# Tuning a minibinder against an ABM domain protein

The target is an ABM domain-containing protein from an unclassified Mycolicibacterium, or possibly one domain of it: MNMVTVLAHLRANRGEGEAVEQILTEIVSAARAFDGCIDVRVVRELDDSDQLVIIEKWRDRADFEKFAAVGAEHGPAAKLVKHLQKEPAIRFFEDANI

The starting design is a 91-residue minibinder: MSEENKKLIERLEEIAENVDKMPPEEIEKLFVSFFADYAKAKFEGKVNLKVLKEPFKELLEKLEKNGKDFDWMIEIIKNILDSIDKEEENQ

The predicted pose of the binder on its target:
């Protein structure tokens, strides 16, 4: 099975974690609808509400990359960037099968 | 037809009827709300893509006629329609 786990670390501007979460509601809804998306969850760091991680499962990396390119100029992803200190840190994983 | 799929069709038809009558921001809200319901139904195995194909096509046509503010939505619908076409090929 070639399923891919994606972790996207988002560092919101100071005090803007809630704004990031509101925008993520739109992005996550779209992601869950996209062909190839298996699961998406957003988690908030317990001691730092401006640090978020999007935990995703996709059929393959290409499906994620296709979704990530959607609406970069005019969509919710474009709105997200102004609330972040830096570009999301995105890393790709395969199941270790343990 | 199942109640979930009838509801999804009605939501797509509502959006399509209003694309040229509402601000793009309001259409985006309807779209996001629809995909929350669609994703839930899809996860539960309740989506019949065959009955949603024509409603998705109609919405796509309306969005394409109404400008660049909908490019994000257009790409998502094209993705879904492509997946339906692939399913029909494989039966």
């Amino acid at each position: 099975m070639n399923m891919v786990t994606v972790l996207a670390h988002l560092r919101a501007n100071r005090g803007e974690g809630e704004a990031v979460e509101q925008i993520l509601t739109e992005i996550v809804s779209a992601a869950r609808a996209f062909d190839g998306c298996i699961d998406v969850r957003v988690v908030r760091e317990l001691d730092d509400s401006d640090q978020l991680v999007i935990i995703e499962k996709w059929r393959d990396r290409a499906d994620f990359e296709k979704f990530a390119a959607v609406g970069a100029e005019h969509g919710p992803a474009a709105k997200l960037v102004k609330h972040l200190q830096k570009e999301p840190a995105i890393r790709f994983f395969e199941d270790a099968n343990i | 037809m199942s109640e979930e799929n009838k509801k999804l069709i009605e939501r797509l038809e509502e959006i399509a009827e209003n694309v040229d009558k509402m601000p793009p921001e309001e259409i985006e809200k309807l779209f996001v709300s629809f995909f929350a319901d669609y994703a839930k139904a899809k996860f539960e195995g309740k989506v019949n893509l065959k009955v949603l194909k024509e409603p998705f096509k109609e919405l796509l046509e309306k969005l394409e006629k109404n400008g660049k503010d909908f490019d994000w939505m257009i790409e998502i619908i094209k993705n879904i329609l492509d997946s339906i076409d692939k399913e029909e090929e494989n039966q």

The site spans two stretches of the target. One runs along a helix from E26 to A33 and into a loop at F34 and D35, and the other covers K66 to P76 and its surroundings. Binder helix 2 lies mainly along the first stretch, while helix 4 reaches both. All structures and effects described here are unverified predictions from a structural model.

## Helices 2 and 4 along the target's A33 and D35

The first candidate has three binder mutations: F to S at position 35, E to K at position 75 and I to A at position 76. Predicted binding goes down. The original side chains rest on the target's A33, V70 and A30, respectively, and the variant has no reliable placement. Lost nonpolar surface may matter, but no single mutation can be blamed.

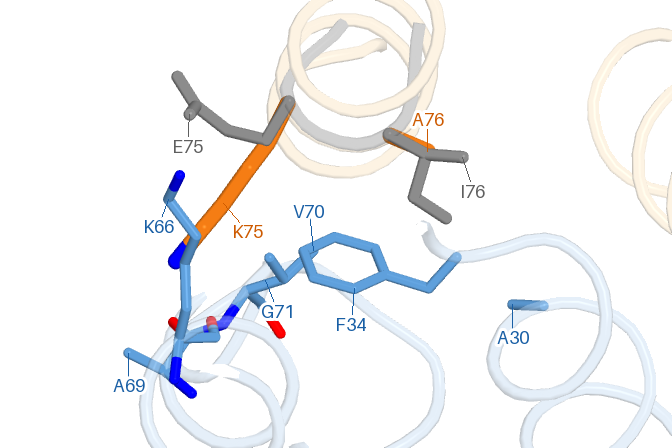
I76A and E75K laid onto the earlier pose near target A30, F34 and V70, with old side chains gray, new ones orange and target residues blue. These views use one predicted model apiece and draw its polar contacts as dashes; only those that persist from model to model count as bonds in the text.

With V to I at position 32, the complex is likely about as tight as with the running best, still the starting design. Both side chains lean on the target's E26, so the extra carbon seems to add little. Valine stays.

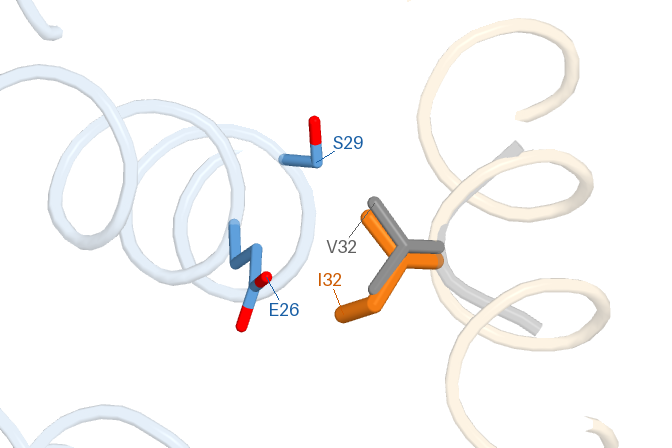
V32I beside target E26 and S29.

Y to G at position 38, placed in the running best, shifts predicted binding very unfavorably. The tyrosine covers the target's A33, and without it the model finds no convincing pose. Glycine removes that cover and also favors helices poorly, and either could contribute.

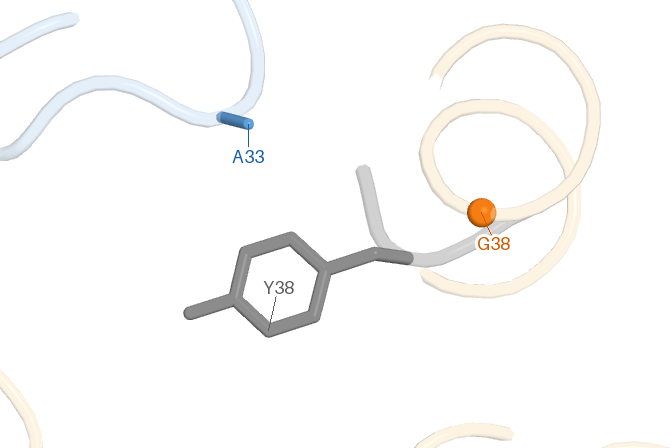
Y38G beside target A33.

The binder is next altered by D to P at position 20, N to H at position 79 and S to V at position 83. Its modelled grip loosens greatly. Binder D20 has no steady target contact, but N79 sits against the target's F34 and D35 and hydrogen bonds to the D35 backbone, while binder S83 also touches D35. The variant's pose is uncertain. Disturbing this loop contact is a plausible cause, though the three effects cannot be separated here.

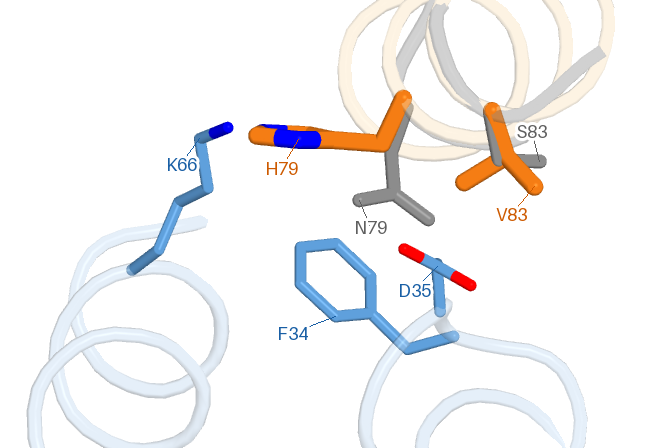
N79H and S83V laid onto the earlier pose near target F34, D35 and K66.

## Helix 4 between the target's H74 and D35

The mutant with D to V at position 71 looks like a large improvement in predicted binding. The aspartate has no steady partner, whereas valine lies against the target's H74, probably because a nonpolar side chain can settle on the ring without the cost of burying a charge.

Helix 2 adjusts too. Binder F35 gains the target's S29, binder F43 meets the target's R32, and binder K42 hydrogen bonds to that arginine's backbone. A salt bridge from binder E28 to target K79 is lost. V71 is carried forward.

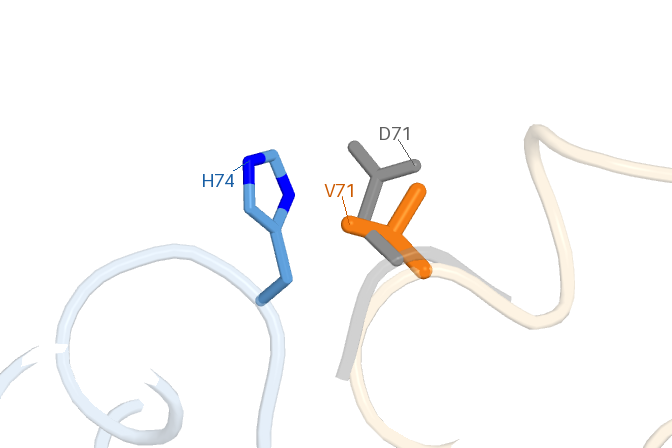
D71V beside target H74.

In the model, the variant with only N to H at position 79 binds far less strongly than the new running best. Asparagine touches the target's F34 and hydrogen bonds to the backbone of its D35, while histidine yields no dependable pose. A compact amide may fit this loop better than a ring.

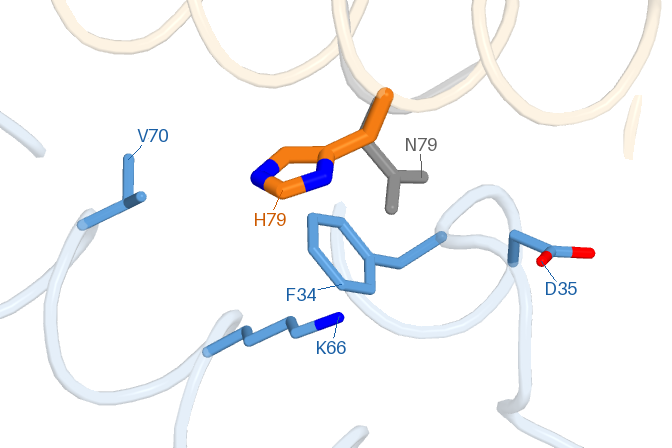
N79H near target F34, D35 and K66.

## Around the target's R32, A33 and F34

With A to M at position 39, expected binding drops sharply. Alanine sits against the target's R32, and the methionine variant cannot be placed with confidence. The helices probably approach too closely here to welcome a long side chain.

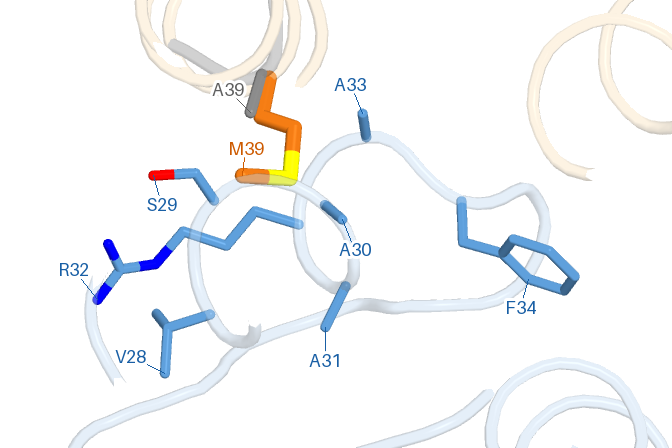
A39M laid onto the earlier pose near target S29, R32 and A33.

The next candidate bears W to M at position 72, N to K at position 79 and S to K at position 83. Its complex is likely much looser than that of the running best. The tryptophan spreads over the target's A30, V70, G75 and P76, and the other two residues hold the target's F34 and D35 loop. No clear pose emerges afterward, so the cost could lie in either patch or both.

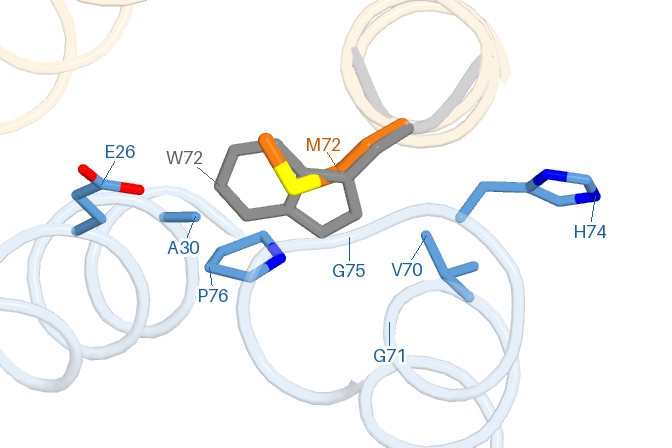
W72M laid onto the earlier pose near target A30, V70, G75 and P76.

Placing N to E at position 79 in the running best shifts computed binding strongly for the worse. Asparagine's hold on the target loop gives way to an unresolved pose. Glutamate is longer, lacks the amide's hydrogen bond donor and brings negative charge near the target's D35, any of which could hurt.

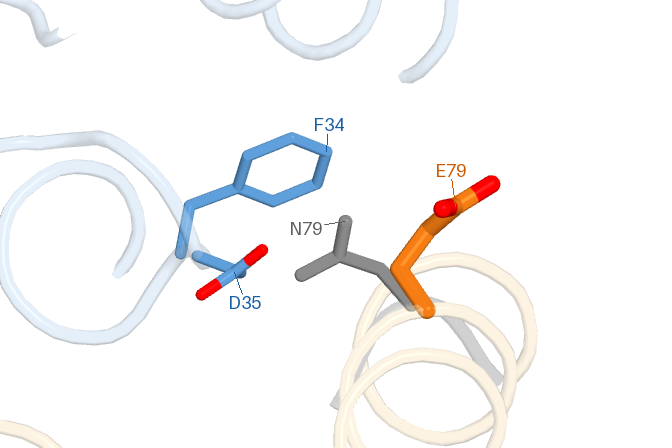
N79E laid onto the earlier pose near target F34 and D35.

The binder is altered by Y to W at position 38, and its predicted grip is much weakened. Tyrosine rests on the target's A33, but tryptophan gives no trustworthy arrangement. Since glycine also fares badly, the position seems to need tyrosine's particular size or shape.

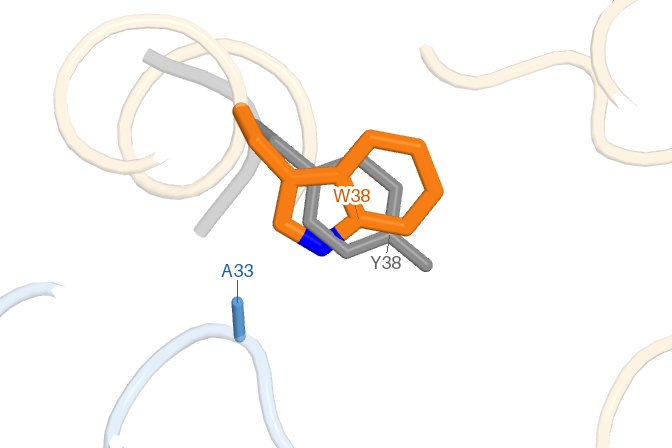
Y38W beside target A33.

## Helix 4 against the target's F34, F67 and V70

The mutant with I to R at position 76 looks like a big step backward in the model. Isoleucine only grazes the target's A30, F34 and V70, yet arginine leaves the binder without a settled position. These nonpolar surroundings probably accommodate a long, charged side chain poorly.

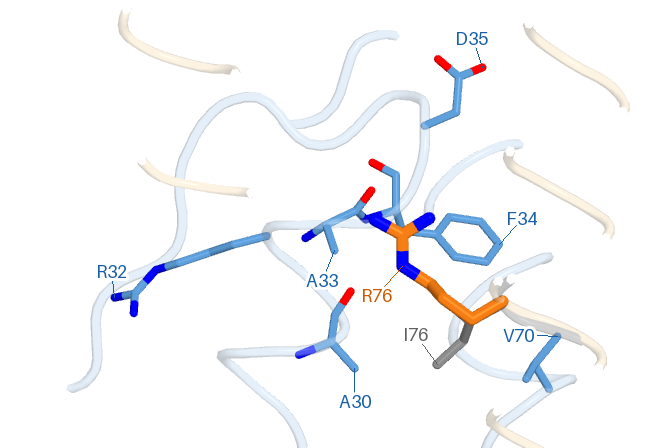
I76R laid onto the earlier pose near target A30, F34 and V70.

The variant with E to F at position 75 is predicted to bind more strongly than the running best. Glutamate reaches only the target's V70, while phenylalanine also meets its F34, K66 and F67. An aromatic ring plausibly suits this patch of rings and aliphatic carbon.

Nearby, binder W72 gains the target's F67 and G71, and binder I76 also reaches F67. Binder K42 loses its hydrogen bonds to the target backbone, and binder E28 no longer sits near the like charge of target E26. F75 joins V71 in the running best.

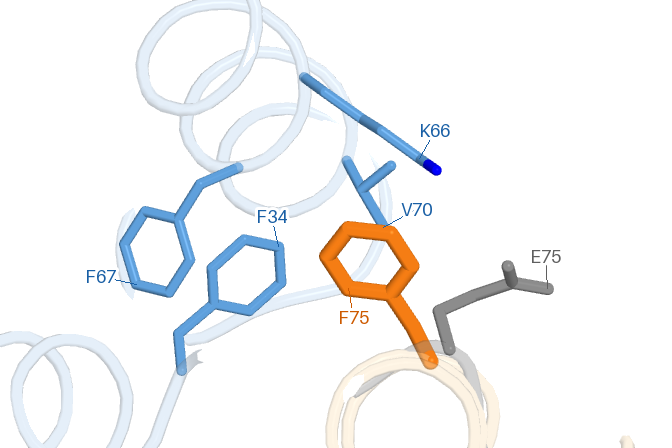
E75F among target F34, K66, F67 and V70.

When N to H at position 79 is tried on this background, computed binding falls steeply. Histidine keeps the contacts with the target's F34 and D35, including the backbone hydrogen bond, so the local contacts do not explain the drop. Farther away, binder W72 loses the target's F67 and G71, and binder E28 again approaches target E26, hinting at a shifted fit.

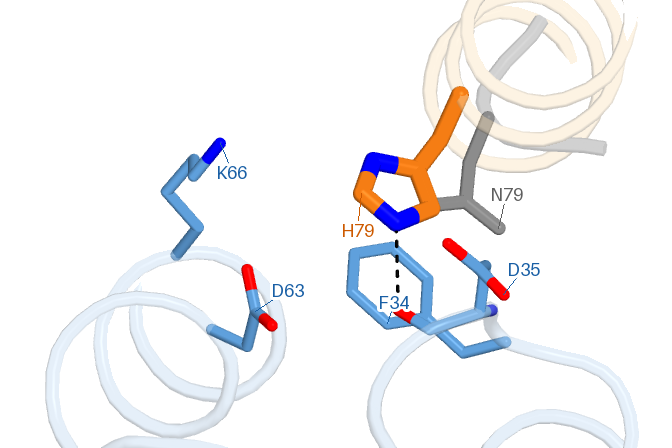
N79H near target F34, D35, D63 and K66.

With I to M at position 76, the complex is likely little different from that of the running best. Both residues touch the target's A30, F34 and F67, suggesting that either nonpolar chain can fill the space. Binder F35 gains target A30, while binder W72 loses target F67, V70 and G71. Isoleucine stays.

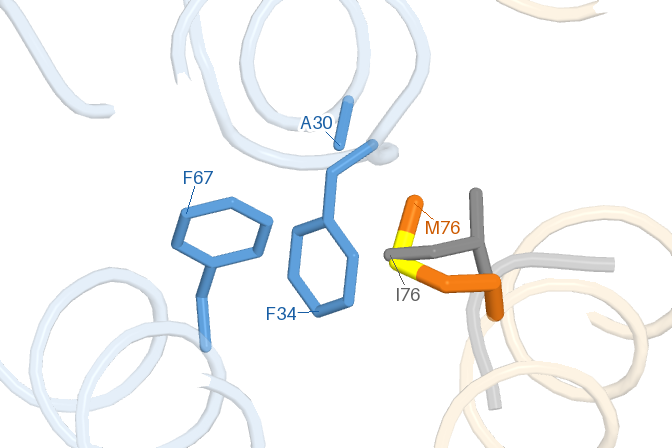
I76M among target A30, F34 and F67.

## The target's S29 and the neighboring loop

Together, I to V at position 9, D to P at position 20 and F to T at position 35 shift predicted binding favorably. Positions 9 and 20 make no steady target contact before or after. At 35, phenylalanine lies on the target's S29 and A33, whereas threonine hydrogen bonds to S29 and touches A30 and A33.

The backbones of binder V32 and A36 also gain hydrogen bonds to S29, although binder W72 loses target F67 and G71. A smaller, polar residue may let helix 2 nestle against the serine, but threonine is not tested alone. All three mutations are carried forward.

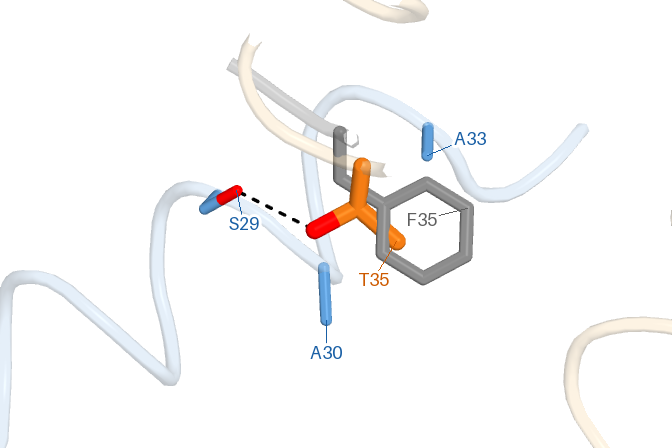
F35T beside target S29, A30 and A33.

This running best is altered by N to H at position 79, and its modelled grip loosens. Histidine again preserves asparagine's contacts with the target's F34 and D35, hydrogen bond included, leaving the loss unexplained by contacts.

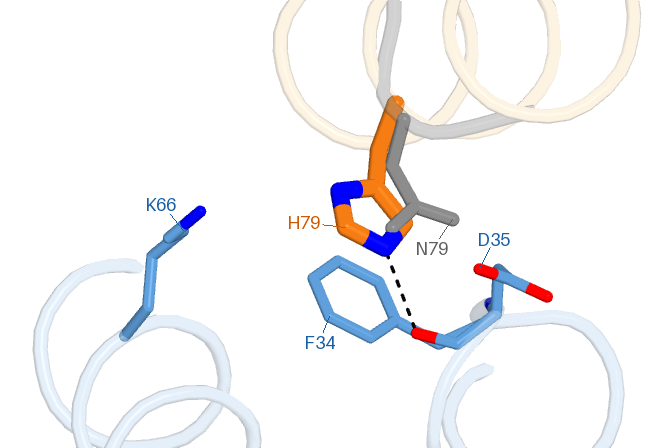
N79H beside target F34, D35 and K66.

## Both helices, from the target's R32 to F67

Honestly, I to M at position 76 looks like a wash in this background's prediction too. Methionine keeps isoleucine's contacts with the target's F34 and F67 and adds its A30, without evident benefit. Isoleucine is retained.

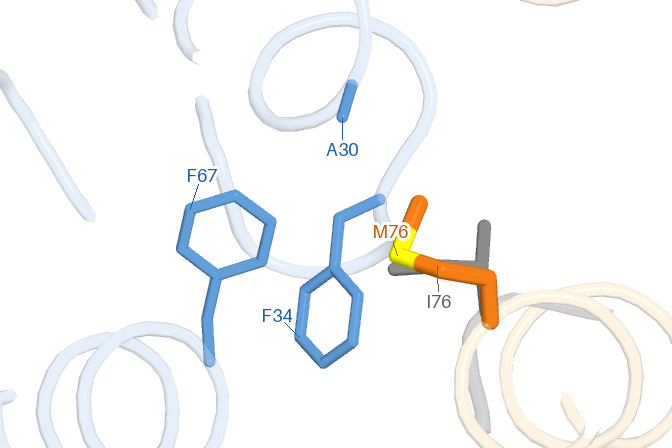
I76M near target A30, F34 and F67.

The variant with A to E at position 39 seems, in the model, to bind less strongly than the running best. Alanine touches only the target's R32, while glutamate also reaches its S29 and A33 but forms no salt bridge with the arginine. Binder W72 regains target F67 and G71, yet binder V32 and T35 lose their hydrogen bonds to S29, and T35 leaves A33. As with methionine, extra length probably disrupts a close fit.

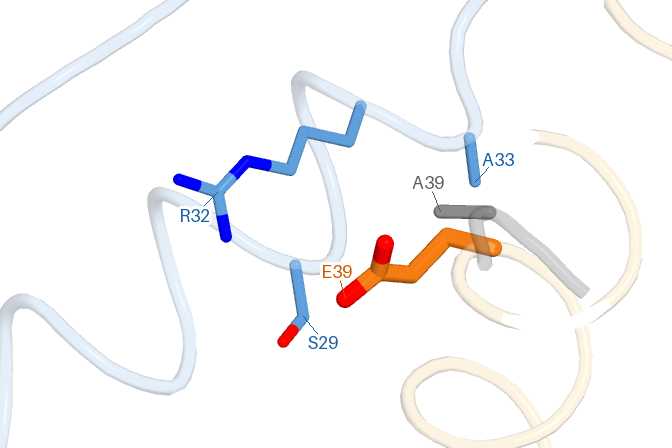
A39E beside target S29, R32 and A33.

With F to A at position 75, predicted binding goes down. Alanine keeps the target's V70 but gives up its F34, K66 and F67. Binder I76 also loses F67, although binder K42 recovers a hydrogen bond to the backbone of target R32. This supports the idea that the benefit at 75 comes from the ring filling the patch.

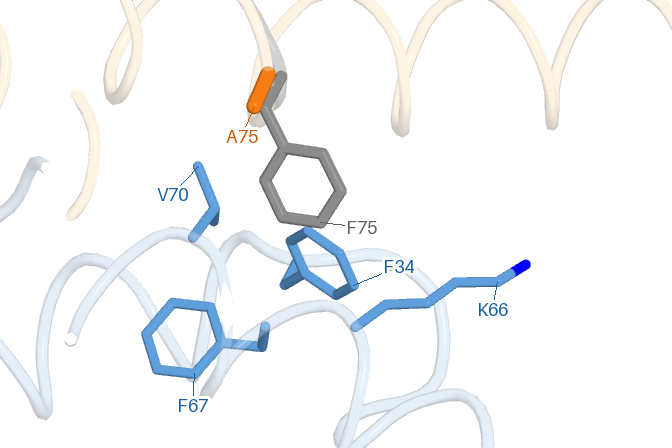
F75A among target F34, K66, F67 and V70.

## What this target wants from a binder

The overall best design carries V9, P20, T35, V71 and F75. It is predicted to bind far better than the start, with a confidently modelled interface.

Its sequence is: MSEENKKLVERLEEIAENVPKMPPEEIEKLFVSFTADYAKAKFEGKVNLKVLKEPFKELLEKLEKNGKDFVWMIFIIKNILDSIDKEEENQ

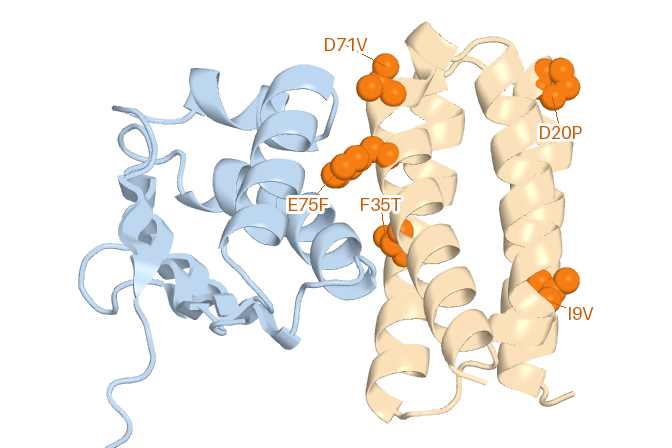
The final complex, with the target pale blue, the binder pale orange and side chains that differ from the start as orange spheres.

On binder helix 4, the predictions favor a nonpolar face: valine at 71 against the target's H74, phenylalanine at 75 across its F34, K66, F67 and V70, and isoleucine or methionine at 76. At 79, asparagine is the preferred partner for the target's D35 backbone. Binder W72 and S83 also belong to the interface, though neither is mutated alone.

On helix 2, they favor tyrosine at 38 over the target's A33 and a small alanine at 39 against its R32, with valine or isoleucine at 32. Threonine at 35 offers a hydrogen bond to the target's S29, but shares its credit with two other mutations.

The predictions argue against long side chains at 39, glycine or tryptophan at 38, alanine at 75, arginine at 76, and histidine or glutamate at 79.